The target is exosome complex component Csl4 from Archaeoglobus fulgidus.

Target sequence: MRFVMPGDRIGSAEEYVKGEGVYEEGGELFAAVAGKLIIKDRVAKVESISPIPEIVKGDVVLGRVVDLRNSIALIEVSSKKGENRGPSNRGIGILHVSNVDEGYVKEISEAVGYLDILKARVIGDNLRLSTKEEEMGVLRALCSNCKTEMVREGDILKCPECGRVEKRKISTDYGKGEW

Starting nanobody, numbered sequentially along the chain: EVQLVESGGGLVQPGGSLRLSCAASGRTFSINAMAWYRQAPGKGRELVAGITSDGNTGYADSVKGRFTISRDNAKNTLYLQMNSLRPEDTAVYYCVATRHRIFSWEALELLKYDYWGQGTLVTVSS

Predicted structure:
């Protein structure tokens, strides 16, 4: 079985007949898409592999907090719920303090922390995010003092190592190892 | 490792034009967004123009309509065409790049960039 990428040379147009996923240029055949090369009865075709997912408004995404400002967290978005492959438009998303919870939140640091893993809803173009929904929010947080993974106790997170208590907008799925 | 080298700065009269270039070398496959910053004497650095990972361009309000950013991916080179220059545009201009994928002006402006060039001086004066 041979995998090919767009632009890979497949063979001569005198040797093969072009099929789906194949184009001809200058008497040569090339792959038009990524996938499995299949040659049957001298017809060359490329069977596309699973398409790369794209994040769109309304999707649920997984990300990590990589920076905090007064009113904004920068989230490195890596995954889209329901997809095993990384999305084509994964990258830095914006979580504004007005979108972290239903109630008033003064500073973004009251809801998320550096290196938190969270899930969020995409509410706008360019990875604009919200954690207002109960199932959205922090899934795993590290103690700011000793970096031990914190345990949820009701509405707070507590470090099992040093006892520090921290607040987050906690997802209903916190600590489950899934999202 | 990525290295960024700016060129094209110099002295120009008000109303004139300059074109800045930034050549990227090294592990350029890790670059996912690029931008131009500038720093005027005695002032902080500010984002001038940027190209998102999907190719969209953005500009600071102070330069819109006068500056054009572009990128030649085959040459790993970023450009800034600066027209209708004003004395207020006098600054050291820095090329910057990041390994993060960026899709909005807000993220371009807020990001701490991974790679910085050494800068090229642009002076606009009579």
């Amino acid at each position: 079985m041979r995998f090919v990428m767009p632009g890979d040379r497949i063979g001569s147009a005198e040797e093969y007949v072009k099929g789906e996923g194949v184009y001809e240029e200058g008497g040569e055949l090339f792959a038009a898409v990524a996938g499995k090369l299949i040659i049957k009865d001298r017809v060359a075709k490329v069977e596309s592999i699973s398409p790369i997912p794209e994040i769109v408004k309304g999707d649920v995404v997984l990300g990590r907090v990589v920076d905090l400002r007064n009113s904004i967290a920068l989230i490195e978005v890596s995954s889209k719920k329901g997809e095993n492959r990384g999305p084509s438009n994964r990258g830095i998303g914006i979580l504004h303090v007005s979108n972290v919870d239903e109630g008033y939140v003064k500073e973004i640091s009251e809801a998320v922390g550096y290196l938190d893993i969270l899930k969020a809803r995409v509410i706008g173009d360019n990875l604009r995010l919200s954690t207002k929904e109960e199932e959205m929010g922090v899934l795993r947080a590290l103690c700011s003092n000793c970096k031990t993974e914190m345990v949820r106790e009701g509405d707070i997170l507590k470090c099992p190592e040093c006892g520090r208590v921290e607040k987050r907008k906690i997802s209903t799925d916190y600590g489950k190892g899934e999202w | 490792e990525v290295q960024l080298v700016e060129s094209g700065g110099g002295l120009v009269q008000p109303g004139g034009s300059l074109r800045l270039s930034c050549a990227a070398s090294g592990r350029t496959f890790s670059i996912n967004a690029m931008a131009w910053y500038r720093q005027a004497p005695g002032k902080g650095r500010e984002l001038v123009a940027g190209i998102t990972s999907d190719g969209n361009t953005g500009y600071a309000d102070s330069v819109k309509g006068r500056f054009t950013i572009s990128r030649d991916n085959a040459k790993n080179t970023l450009y800034l065409q600066m027209n209708s220059l004003r004395p207020e545009d006098t600054a050291v201009y820095y090329c910057v790049a990041t390994r993060h994928r960026i899709f909005s002006w807000e993220a371009l402006e807020l990001l701490k960039y991974d790679y910085w060039g050494q800068g090229t001086l642009v002076t606009v004066s009579s």

All structures and binding outcomes here are computed predictions, not measurements.

## D54N and H100Y

Problem: What happens when the binder takes D54N in CDR2 together with H100Y in CDR3?

Solution: The pair brings a predicted gain and becomes the running best. Histidine rests only against target I92, while the longer tyrosine also reaches V66 and E76. Binder position 54 has no lasting contact before or after, which points to the tyrosine, though neither edit is tested alone.

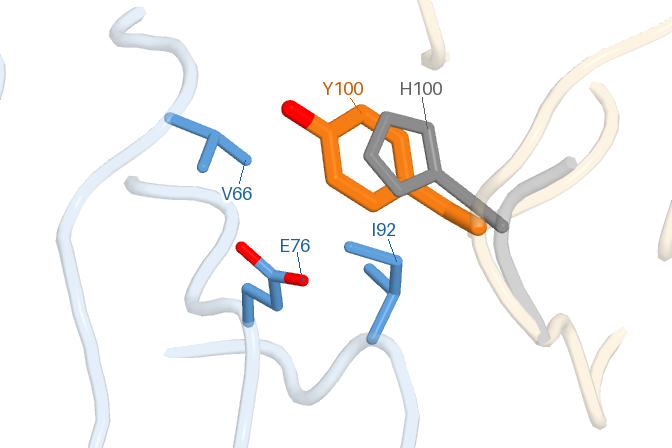
H100Y, with the old side chain gray, the new one orange, and target V66, E76 and I92 blue. Dashes in these pictures mark polar contacts in a single prediction; only those that persist from model to model count as bonds in the text.

## A107G

Problem: What comes of removing a CDR3 methyl group with A107G?

Solution: A large predicted loss follows. Alanine sits against target I92, whereas glycine only grazes L74 and I94, and binder I102, S104 and E106 each lose a packing contact. The methyl probably fills a small space, and glycine may also loosen the loop.

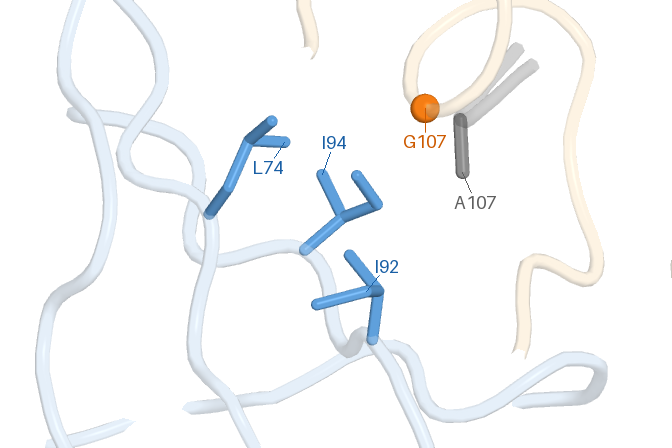
A107G beside target L74, I92 and I94.

## E106F

Problem: How does the binder fare when E106F trades an acid for an aromatic ring?

Solution: It suffers a large predicted loss. In the running best, the glutamate lies against target I94 and forms a salt bridge with R128. The candidate cannot be placed reliably on the target, so lost charge and added bulk both remain possible causes.

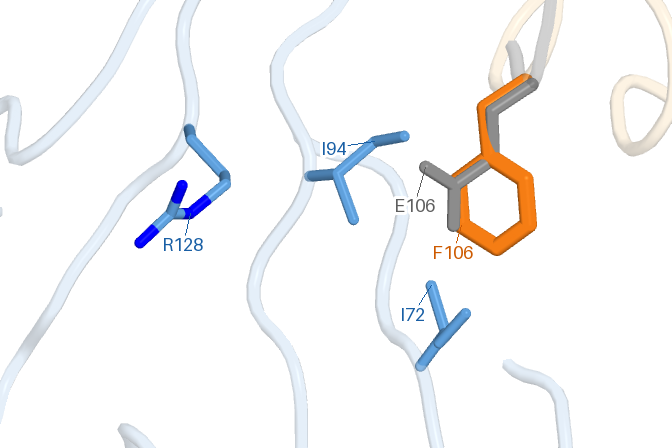
E106F with target I72, I94 and R128.

## F103E

Problem: What does the opposite exchange, F103E, do nearby in CDR3?

Solution: The result is a predicted loss. Phenylalanine touches target loop residues N89 and R90, but glutamate keeps only N89 and forms no salt bridge with the arginine. Binder R101 also loses its hydrogen bond to the target S88 backbone. An unpaired charge may be costly to draw out of water here.

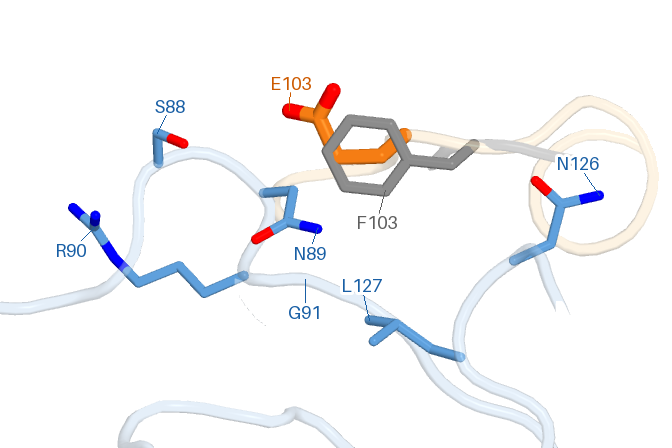
F103E near target N89, R90 and their neighbors.

## A107W

Problem: What if A107W puts the largest side chain in place of the binder's alanine?

Solution: The predicted loss is large. Alanine's contact with target I92 gives way to a model with no dependable binding position. Together with the glycine result, this suggests a space that suits a methyl group and cannot hold an indole.

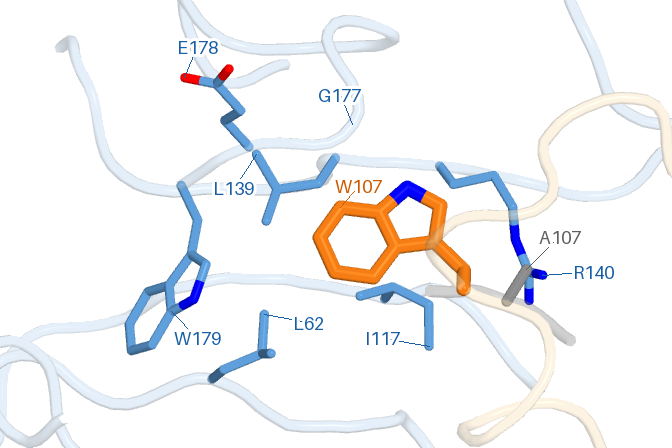
A107W, with the old binder laid onto the new pose, among target residues including L62, I117, L139 and W179.

## K112P

Problem: How does K112P, which stiffens the CDR3 backbone and removes a charge, compare with the running best?

Solution: Predicted binding is essentially unchanged, and lysine stays. Both residues touch target D67. Binder L111 picks up target I92, while the E106 salt bridge and packing contacts from binder I102 and L110 disappear. These contacts do not readily explain the even outcome.

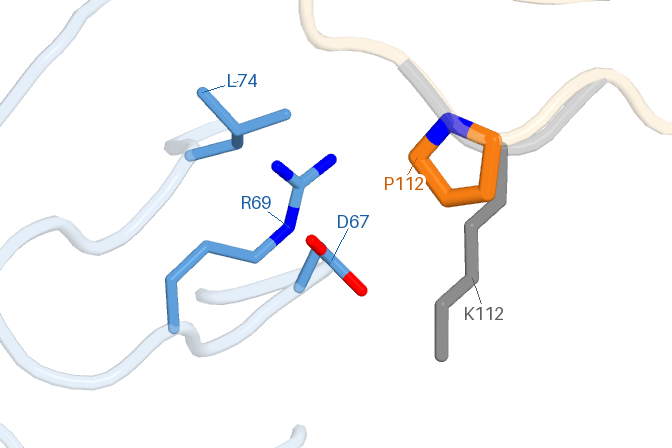
K112P near target D67, R69 and L74, with the old binder laid onto the new pose.

## R101L and F103Y

Problem: What is the effect of combining R101L and F103Y in the binder?

Solution: Together they give a predicted loss. Leucine avoids the like charge beside target R90 and keeps the backbone pairing with I92, but gives up the hydrogen bond to S88. Tyrosine adds contacts with target N126 and L127 and a hydrogen bond to the R90 backbone, while binder Y100 loses target V66. Neither edit can be blamed alone.

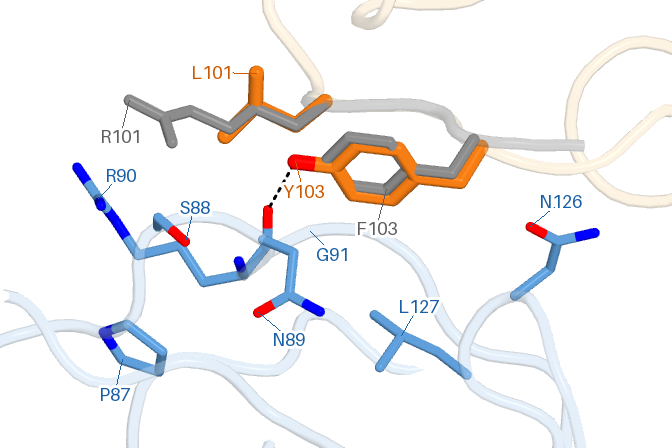
R101L and F103Y with target P87 through G91, N126 and L127.

## L110R

Problem: What follows when L110R places a positive charge at a hydrophobic CDR3 position?

Solution: This candidate shows a predicted loss. Leucine nestles against target I72 and L74 and makes a backbone hydrogen bond to R69. Arginine forms a salt bridge with target D67, but loses that hydrogen bond and approaches the positive charge of R69. The binder shifts, bringing its R27 and F29 to target Y23. The new bridge apparently cannot repay the disruption.

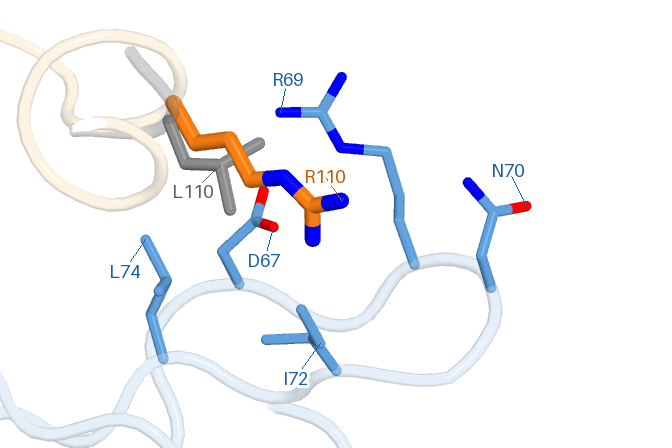
L110R with target D67, R69, I72 and L74, the old binder laid onto the new pose.

## S104D

Problem: Does adding a negative charge to the binder through S104D matter?

Solution: The prediction stays about level, so serine is retained. Serine touches target N126, whereas aspartate meets I94 and forms a salt bridge with R128. Binder F103 gains target N126 and L127, but packing on target V66 and R90 is lost, and these changes may cancel.

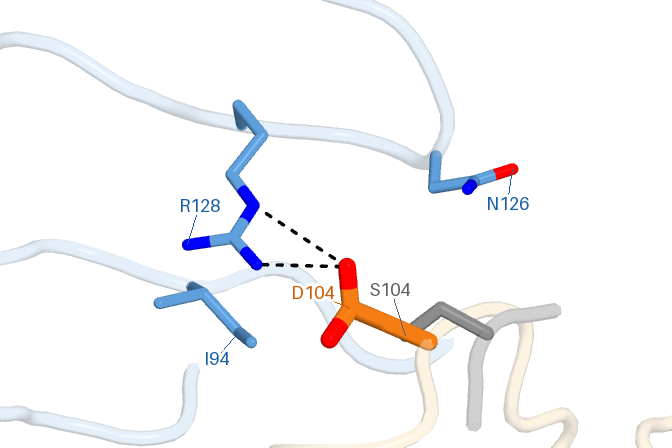
S104D beside target I94, N126 and R128.

## Y100M and F103W

Problem: How does the binder respond to Y100M paired with F103W?

Solution: The outcome is a predicted loss. Methionine keeps target I92 but gives up V66 and E76. Tryptophan extends to target G91, N126 and L127 and hydrogen bonds to the N89 and R90 backbones. Losing the tyrosine's reach may outweigh those additions, or the indole may itself fit poorly.

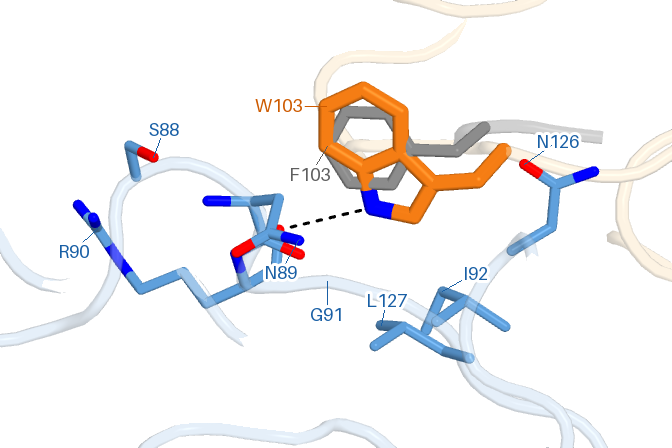
F103W with target S88 through I92, N126 and L127.

## I102V

Problem: What does shortening a CDR3 side chain by one carbon, I102V, do?

Solution: It yields a predicted gain, and the edit joins the running best. Isoleucine presses on target I92, which valine only brushes, and binder F103 loses its contact with target R90. The contacts do not explain the improvement.

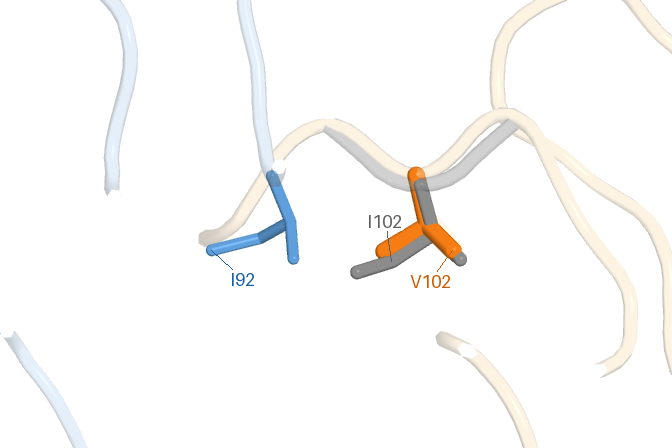
I102V next to target I92.

## V102I and A107F

Problem: What happens if V102I restores the binder's isoleucine while A107F adds a ring?

Solution: A large predicted loss results. Both old residues lie by target I92, valine only lightly, and the candidate has no reliable placement. Earlier designs dock with isoleucine at 102, so crowding by phenylalanine is the likelier cause, echoing A107W.

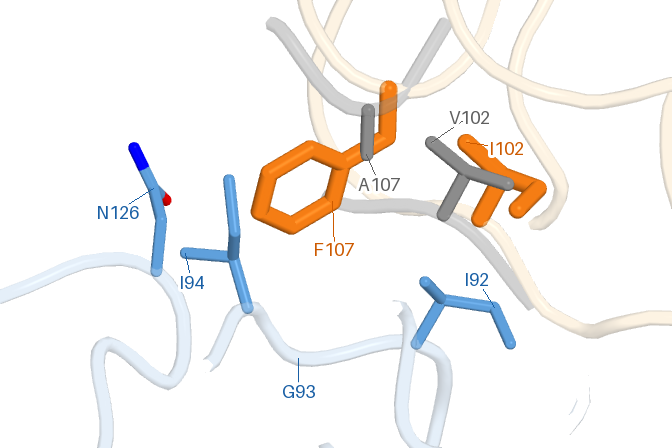
V102I and A107F with target I92, G93, I94 and N126.

## L111W

Problem: What comes of enlarging a CDR3 leucine with L111W?

Solution: The edit causes a large predicted loss. Leucine just skims target R69 and L74, while tryptophan covers V66, L74 and I92. Binder Y100 loses target V66 and E76, and binder R101 no longer lies against target R90. The indole seems to compete with the tyrosine for the same surface.

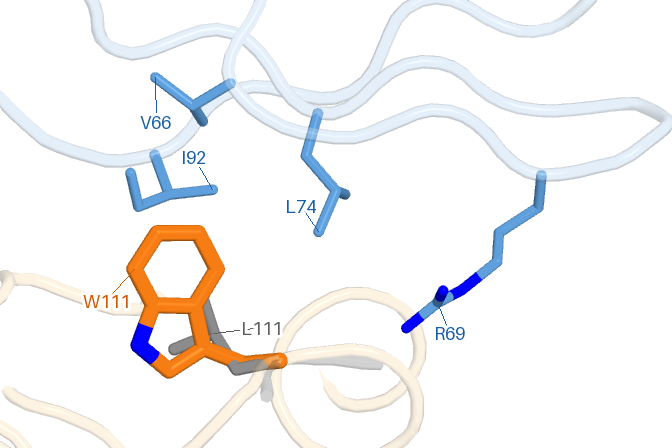
L111W among target V66, R69, L74 and I92.

## F103L

Problem: How does the binder fare when F103L replaces a ring with a smaller hydrophobic group?

Solution: There is a predicted gain, and this candidate becomes the running best. Leucine touches target N89 just as phenylalanine does. Elsewhere, binder L110 gains target I94 and binder K112 gains target R69, so the smaller residue may let the rest of the loop settle more closely.

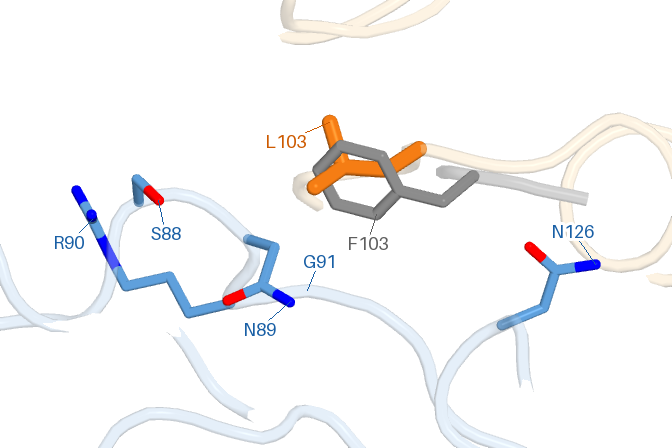
F103L with target S88 through G91 and N126.

## L110N

Problem: What if L110N swaps a binder leucine for a polar residue of similar size?

Solution: The swap leads to a predicted loss. Asparagine preserves the backbone hydrogen bond to target R69, but touches I72 in place of L74 and I94. As with arginine, a polar group seems a poor match for this hydrophobic patch.

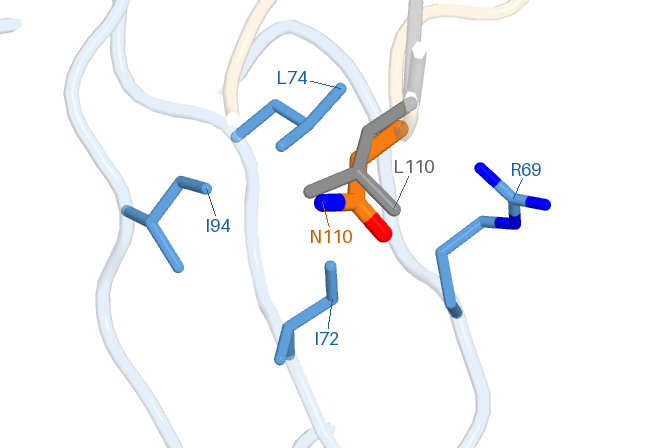
L110N beside target R69, I72, L74 and I94.

## What Csl4 wants from a binder

The best design in the series carries D54N, H100Y, I102V and F103L. It shows a large predicted gain over the start, and its interface is modelled with moderate confidence.

Final sequence: EVQLVESGGGLVQPGGSLRLSCAASGRTFSINAMAWYRQAPGKGRELVAGITSNGNTGYADSVKGRFTISRDNAKNTLYLQMNSLRPEDTAVYYCVATRYRVLSWEALELLKYDYWGQGTLVTVSS

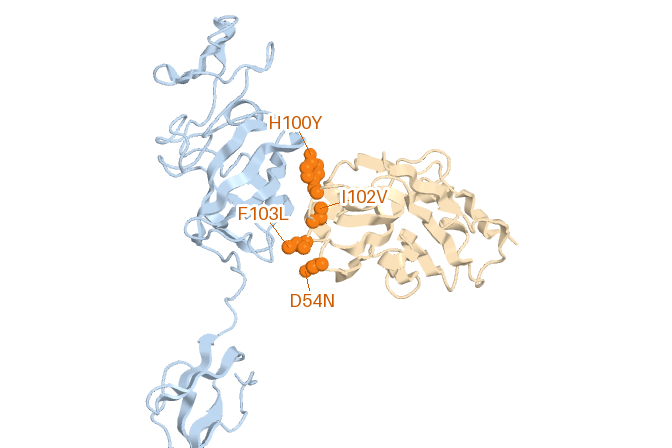
The whole final complex, with the target pale blue, the binder pale orange and the side chains that differ from the start as orange spheres.

The predictions favor a CDR3 that covers the target's hydrophobic strand residues with closely fitted side chains. Binder Y100 spans target V66, E76 and I92, a small alanine at 107 sits on I92, and leucine at 110 covers L74 and I94. Valine is preferred to isoleucine at binder position 102, and leucine to phenylalanine at 103.

Polar contacts surround this center. Binder R101 hydrogen bonds to the target backbone at S88, R90 and I92, and binder E106 pairs with target R128. Binder K112 pairs with target D67, although positions 112 and 104 each tolerate the one alternative tried.

In the binder, the predictions disfavor glycine or large rings at 107, phenylalanine at 106, tryptophan at 111, polar residues at 110 and glutamate at 103. They favor preserving the fit of the whole loop over adding contacts or salt bridges that disturb neighboring residues.